# Interface edits in a minibinder for peptidyl-tRNA hydrolase

The target is peptidyl-tRNA hydrolase.

Target sequence: MKQVIAARTDLGMGRGKLAAQVAHAAMNAAENADPDAVRAWKDAGQPKIVVKVGSESELLEVSENARRRGLPTSIVRDAGRTQLDPGTATTCGIGPAQDNEVDAVTGDLSLY

Starting binder: SFEKVKAALDRLEENASLDDVQRFLDGLGRQFDDDDDFDLEVALKIADAAAKAVGEENPGEALKEALREAWNE

Here is the predicted structure of the unmutated complex.
């Protein structure tokens, strides 16, 4: 069981904004997951990594791939109170799910 | 580093709901957005703590406990 958060590198997010967006993505994806999968993931120490995507299109493709495979996923969109336009997609949470299932979506992405 | 998060965390009520946790996270993002002490390691610790709160009877208490443990190293 692991979770992967894809985060856009092209937005110039400040460090606090990045932290909040990653946390939202992790939380929202876990809320969408099967409760038994969440428990197993917590028992395994909550393995989580952050990976890079370079564009909105790449972020959306990751989310669509996860959805197509039936993996829990959530796109986080910024409310627009900072340097980003309202509704800007910033991060995508994938999982928690089986490692090989998550890797099928995110395994080629670079670590953040 | 985490001391700024810890100070903000003391203001979160122990009986905070999951929705309150989400609002707290938004507040952190706004408060510390250009802060050089925030980095990916801090982001991962916050994300881990937030995820631990999911499915708990008392999400605010779960978040606070998880963050305190994470920063004790």
């Amino acid at each position: 069981m692991k979770q992967v958060i894809a985060a856009r590198t092209d937005l110039g997010m400040g460090r606090g904004k990045l932290a909040a967006q990653v946390a939202h993505a992790a939380m929202n994806a876990a809320e969408n997951a099967d409760p038994d999968a969440v428990r197993a993931w917590k028992d395994a120490g909550q393995p989580k990594i952050v990976v890079k995507v370079g564009s909105e299109s790449e972020l959306l493709e990751v989310s669509e791939n996860a959805r197509r495979r039936g993996l829990p996923t959530s796109i986080v969109r910024d409310a627009g109170r900072t340097q980003l336009d309202p509704g800007t997609a910033t991060t995508c949470g994938i999982g928690p799910a089986q490692d090989n299932e998550v890797d099928a979506v995110t395994g080629d992405l670079s670590l953040y | 580093s985490f001391e700024k998060v810890k100070a903000a965390l003391d203001r979160l009520e122990e009986n905070a709901s999951l929705d309150d946790v989400q609002r707290f996270l938004d507040g952190l993002g706004r408060q510390f957005d250009d802060d050089d002490d925030f980095d990916l390691e801090v982001a991962l610790k916050i994300a881990d703590a937030a995820a631990k709160a999911v499915g708990e009877e008392n999400p605010g208490e779960a978040l606070k406990e998880a963050l305190r443990e994470a920063w004790n190293e």

All structures and effects on binding are computed estimates, plausible but unmeasured.

## The central loop and its flanking helices

The first mutant is Asp33→Ser/Asp48→Glu. The binder's loop residue Asp33 touches target Gly14 and hydrogen-bonds to the Lys17 backbone, while its helix 3 residue Asp48 bonds to target Gln46 and forms a salt bridge with Lys48. With both edits in place, predicted binding stays level. Ser33 makes a backbone hydrogen bond with target Arg15, possibly offsetting Glu48's faint contacts. The starting design remains the baseline, which changes only when a mutant improves on it.

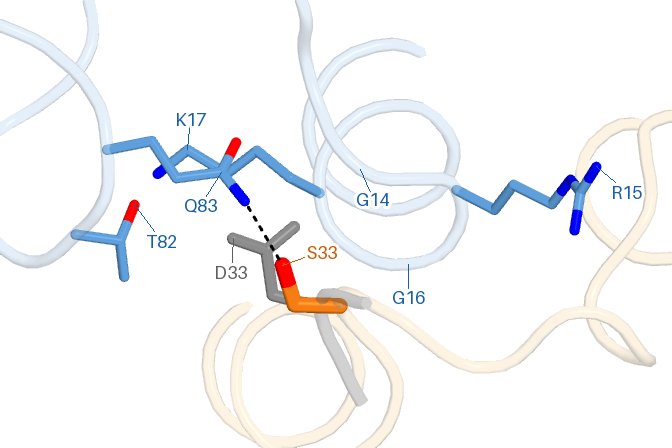
Asp33→Ser near target Gly14, Arg15 and Lys17, with the old side chain gray, the new one orange and target residues blue. Throughout, dashed lines are the polar contacts of just the one model drawn; a bond that most other predictions lack is treated as absent in the text.

Leu25→Lys/Asp36→Arg replaces a helix 2 leucine lying against target Ala23 and His24, and a loop aspartate whose backbone bonds to target Arg15. Binding drops sharply, per the model. No reliable complex emerges, though burying lysine's charge is a plausible cost.

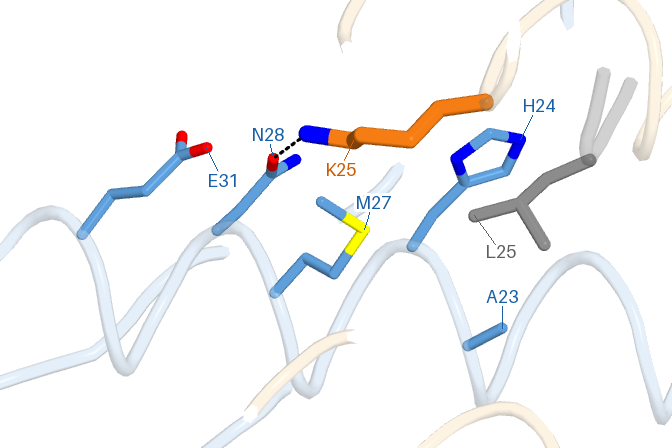
Leu25→Lys near target Ala23, His24 and Met27.

Arg30→Glu/Ala47→Trp alters an arginine near the like-charged target Arg81 and an alanine nestled against target Val22, Ala23 and Lys48. Predicted binding goes down steeply. The binder's placement becomes uncertain; tryptophan probably overfills the alanine's space.

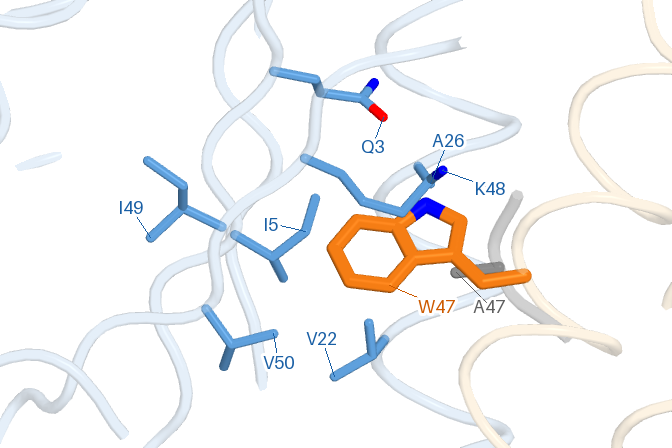
Ala47→Trp near target Val22, Ala26 and Lys48.

Leu25→Tyr/Gly29→Tyr changes the leucine on target Ala23 and His24, and a glycine that skims target Gly16, Lys17 and Ala20. The pair is predicted to yield a far looser binder. It has no dependable docking position, perhaps because two rings cannot fit along this face of helix 2.

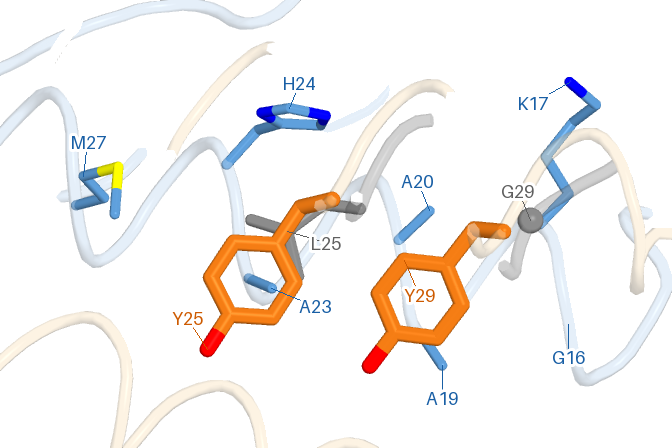
Leu25→Tyr/Gly29→Tyr near target Gly16, Ala20 and His24.

## Around target Trp41 and His24

Arg30→Tyr/Ala51→Val removes the positive charge beside target Arg81 and enlarges an alanine resting on target Trp41. Computed affinity improves, and this mutant becomes the baseline. Val51 reaches target Ala26 as well as Trp41, and its backbone bonds to Lys42, whereas Tyr30 only grazes the target. Fuller nonpolar packing, relief of repulsion or both may be responsible.

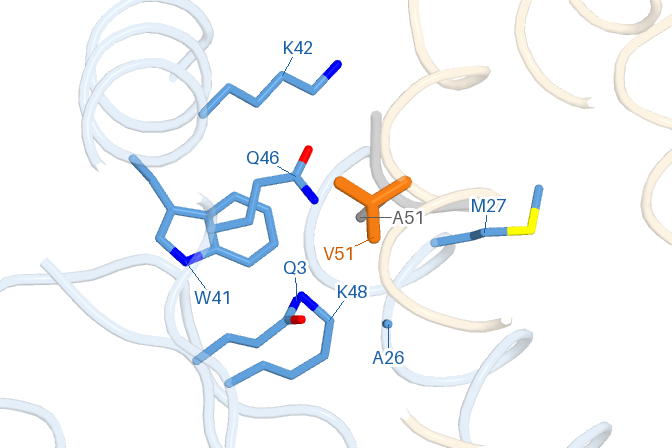
Ala51→Val near target Ala26, Trp41 and Lys42.

Gln22→Glu/Gly29→Asn changes the glycine near target Gly16 and a glutamine that lies on target His24 and Met27 and hydrogen-bonds to Asn28. The predicted outcome is a loss. Glu22 and Asn29 bond to target His24 and Gln21, respectively, but the new acid approaches target Glu31, and binder Phe32 loses its backbone bond to target Gly16. These costs may outweigh the new bonds.

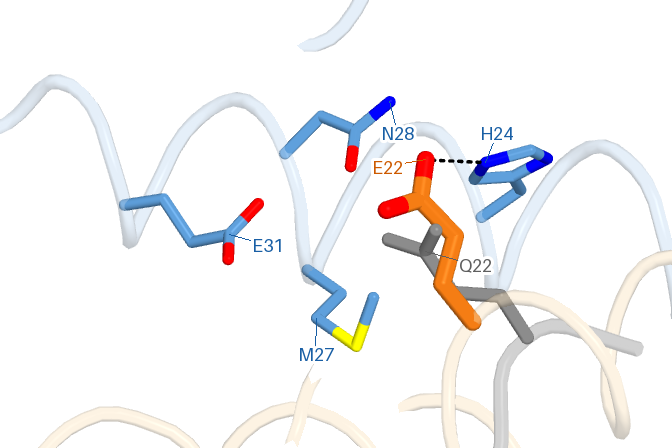
Gln22→Glu near target His24, Asn28 and Glu31.

Gln22→Ser/Ile46→Trp shortens the same glutamine and enlarges an isoleucine in marginal contact with target Ala19 and Ala23. With these edits, modelled binding falls. Trp46 settles against target Ala19 and Ala20, but Ser22 retains only target His24. Losing its contact with target Met27, along with backbone bonds to Arg15 and Gly16 elsewhere, may explain the decline.

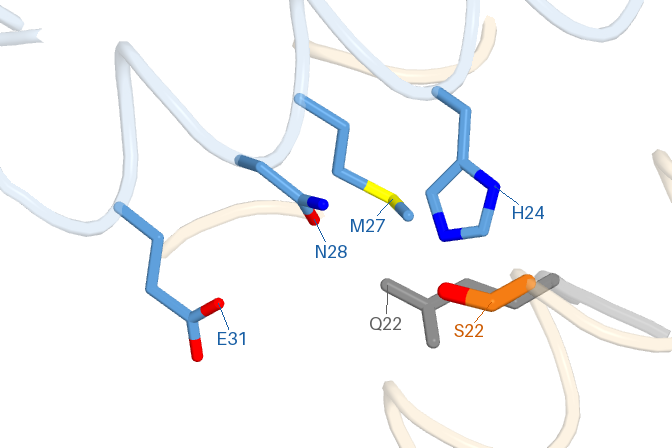
Gln22→Ser near target His24 and Met27.

## Along helix 3

Asp39→Leu/Ala43→Phe involves a loop aspartate that brushes target Arg15 and an alanine seated on target Ala19. Binding drops in the model. Leu39 finds no lasting partner, while Phe43 contacts the target's Arg15, Leu18 and Ala19. Hydrogen bonds to target Gly16 and Asn28 disappear, suggesting that the ring shifts the binder.

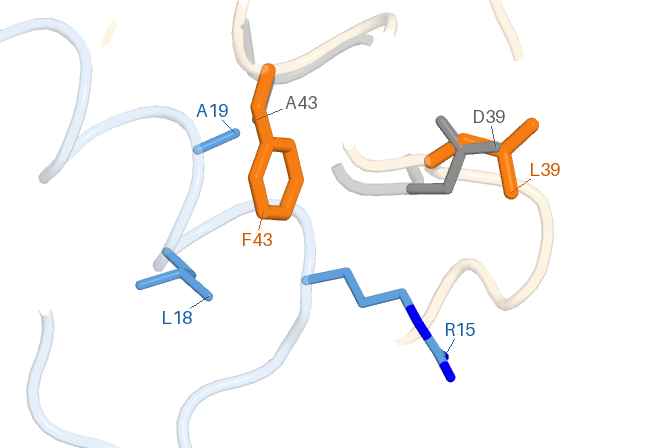
Asp39→Leu/Ala43→Phe near target Arg15, Leu18 and Ala19.

Asp48→Thr/Lys52→Glu replaces the aspartate paired with target Lys48 and a lysine leaning on target Gln46. Predicted binding goes up, and both edits are carried forward. Thr48 keeps the backbone bond to target Gln46 and adds packing there; Glu52 hydrogen-bonds to that glutamine and lies against target Lys42. This closer fit appears to outweigh the lost salt bridge, although neither edit is tested alone.

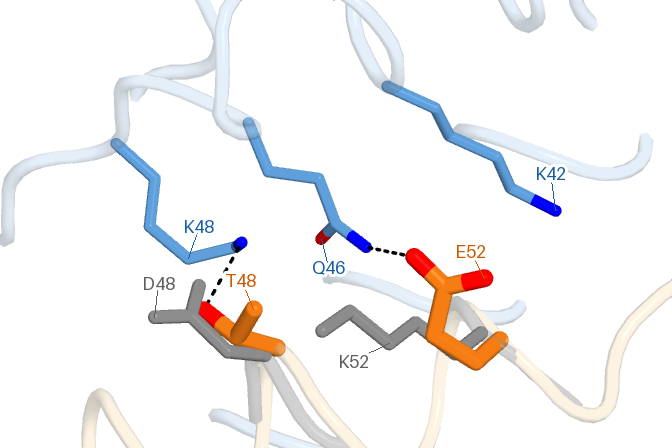
Asp48→Thr/Lys52→Glu near target Lys42, Gln46 and Lys48.

Leu44→Met/Ala50→Leu lengthens side chains touching target Lys48 and Met27, respectively. The result is a looser predicted binder. Met44 adds target Val50 and binder Leu50 adds target Ala23, but binder Leu25 loses its hold on target Ala23 and His24. Extra bulk on helix 3 may displace helix 2.

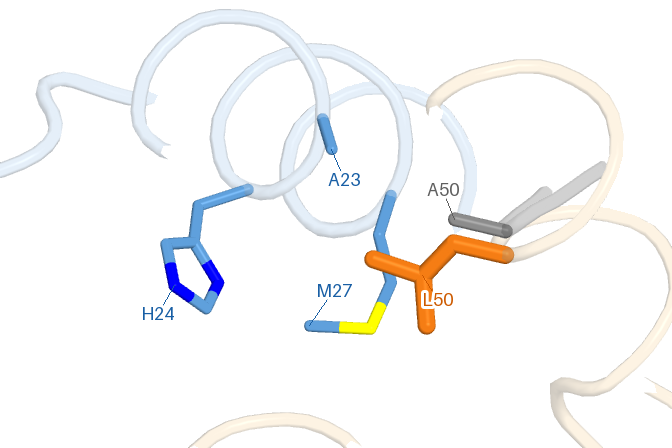
Ala50→Leu near target Ala23, His24 and Met27.

## The edge facing target Gly14 to Lys17

Gly29→Val/Phe38→Gln alters the glycine skimming target Gly16 and Lys17 and a loop phenylalanine covering target Arg15 and Gly16. Computed affinity declines. Val29 makes little contact, Gln38 makes none that persists, and binder Asp33 loses bonds to target Gly14 and Arg15. Either edit could unsettle the loop.

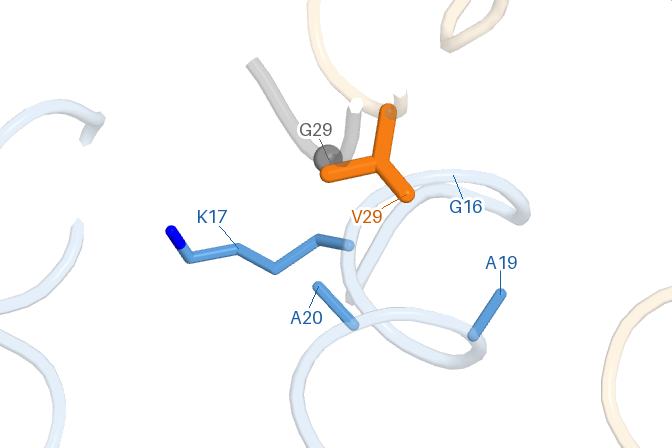
Gly29→Val near target Gly16, Lys17 and Ala20.

Asp33→Thr/Leu44→Asp changes the aspartate now bonded to the backbone of target Gly14, Arg15 and Lys17, and the leucine against target Lys48. The predicted outcome is a large loss. Thr33 disengages, Asp44 scarcely reaches target Lys48, and binder Leu40 and Ala47 lose target Val50 and Val22, respectively. Since the earlier Ser33 mutant holds level, a charge in the nonpolar patch is a reasonable suspect, though threonine may also contribute.

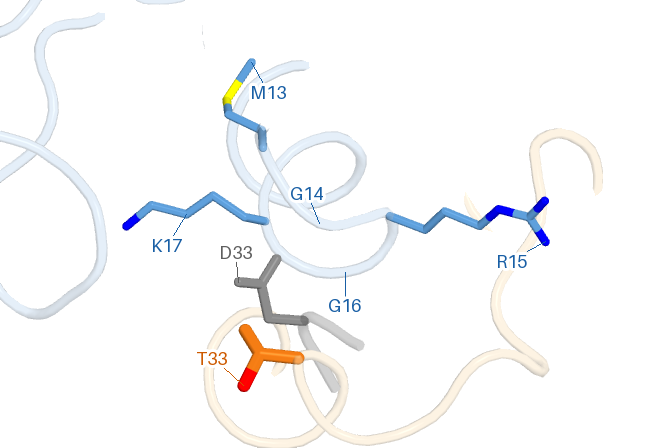
Asp33→Thr near target Gly14, Arg15 and Lys17.

## Around target Met27

Gln22→Ile/Gly29→Ser replaces the glutamine now bonded to target His24 and Asn28, and the glycine near target Gly16 and Lys17. With this pair in place, predicted binding falls. Ile22 keeps packing against target His24 and Met27 but makes no hydrogen bonds, and Ser29 presses on target Gly16 and Lys17. Binder Leu25 and Asp26 both lose their interactions with target His24, so helix 2 probably sits less well.

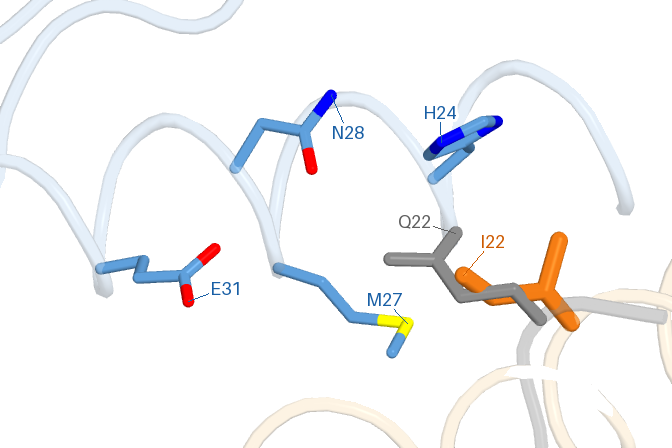
Gln22→Ile near target His24, Met27 and Asn28.

Leu25→Ser/Val54→Arg changes the leucine on target Ala23 and His24 and a loop valine against target Met27 and Glu31. Binding drops heavily, according to the model. The arrangement is too uncertain to assign contacts, but loss of nonpolar packing is a likely cause.

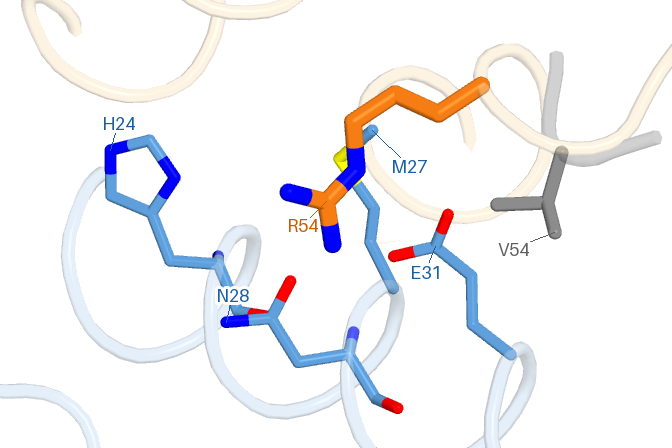
Val54→Arg, overlaid on the baseline's pose, near target Met27 and Glu31.

Gln22→His/Tyr30→Glu replaces the glutamine contacting target His24, Met27 and Asn28, and a tyrosine now resting on target Thr82. Predicted binding goes up, making this mutant the baseline. His22 keeps the hydrogen bond to target His24 and the packing against His24 and Met27, though not the Asn28 bond. Glu30 forms a salt bridge with target Arg81, which plausibly helps, but the edits' contributions cannot be separated. Its presence here also points to Trp47 as the likelier problem in Arg30→Glu/Ala47→Trp.

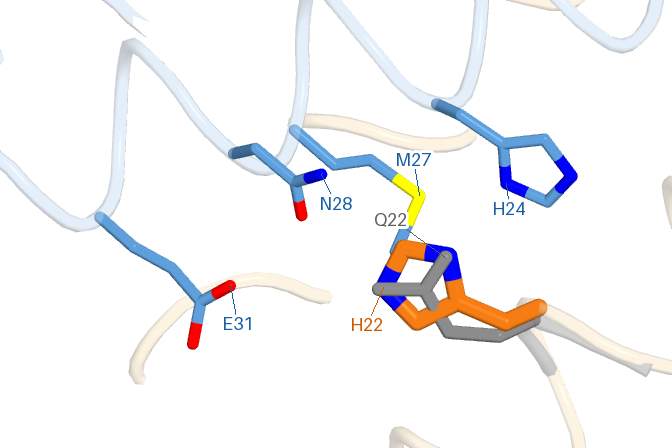
Gln22→His near target His24, Met27 and Asn28.

Leu18→Asp/Val51→Ala alters a binder leucine on target Met27 and the valine touching target Ala26, Trp41 and Gln46. The pair yields a much looser binder in the prediction. Asp18 still meets target Met27 but sits near the like-charged Glu31, while Ala51 retains only target Trp41 as a packing partner. Repulsion and reduced packing may both contribute.

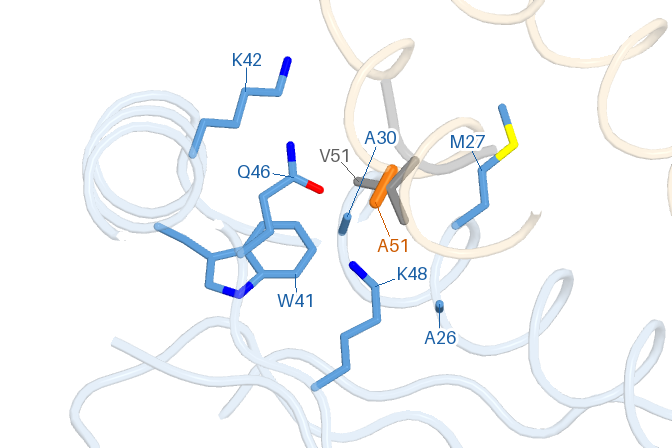
Val51→Ala near target Ala26, Trp41 and Gln46.

## The whole interface

The best design combines Gln22→His/Arg30→Glu/Asp48→Thr/Ala51→Val/Lys52→Glu. Its interface is modelled with confidence, and its predicted binding is far better than the starting design's.

Final binder: SFEKVKAALDRLEENASLDDVHRFLDGLGEQFDDDDDFDLEVALKIATAAVEAVGEENPGEALKEALREAWNE

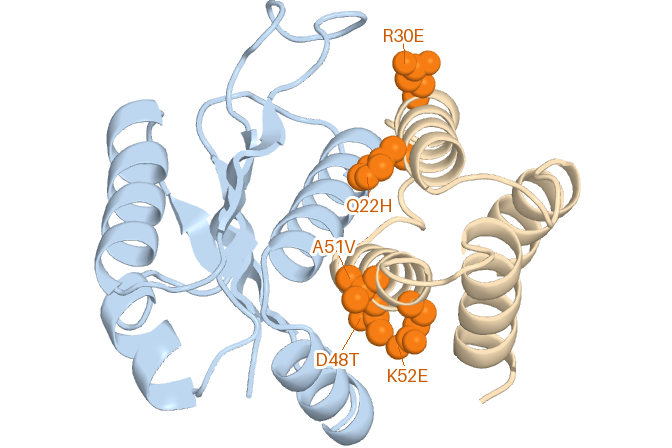
The final complex, with the target pale blue, the binder pale orange and side chains that differ from the start as orange spheres.

The predictions favor a nonpolar center. Binder Leu18, Val21, Leu25 and Val54 cover the target surface around Ala23, His24 and Met27, while binder Leu40 and Leu44 meet target Val50. A modestly sized valine at binder position 51 suits the space by target Trp41.

Around this center, they favor matched polar groups on the binder: a residue at 22 that both hydrogen-bonds to target His24 and reaches Met27, an acid at 30 facing target Arg81, and Thr48 with Glu52 beside target Gln46. The loop carrying Asp33 and Phe38 is best kept against target Gly14 to Lys17.

They disfavor enlarging binder Gly29, Ala43, Ala47 or Ala50, placing acids at 18 or 22 near target Glu31, and making Leu25, Phe38, Leu44 or Val54 polar. Because the edits come in pairs, each positional preference is an inference. Across the mutants, added contacts often fail to improve predicted binding when existing ones are lost elsewhere.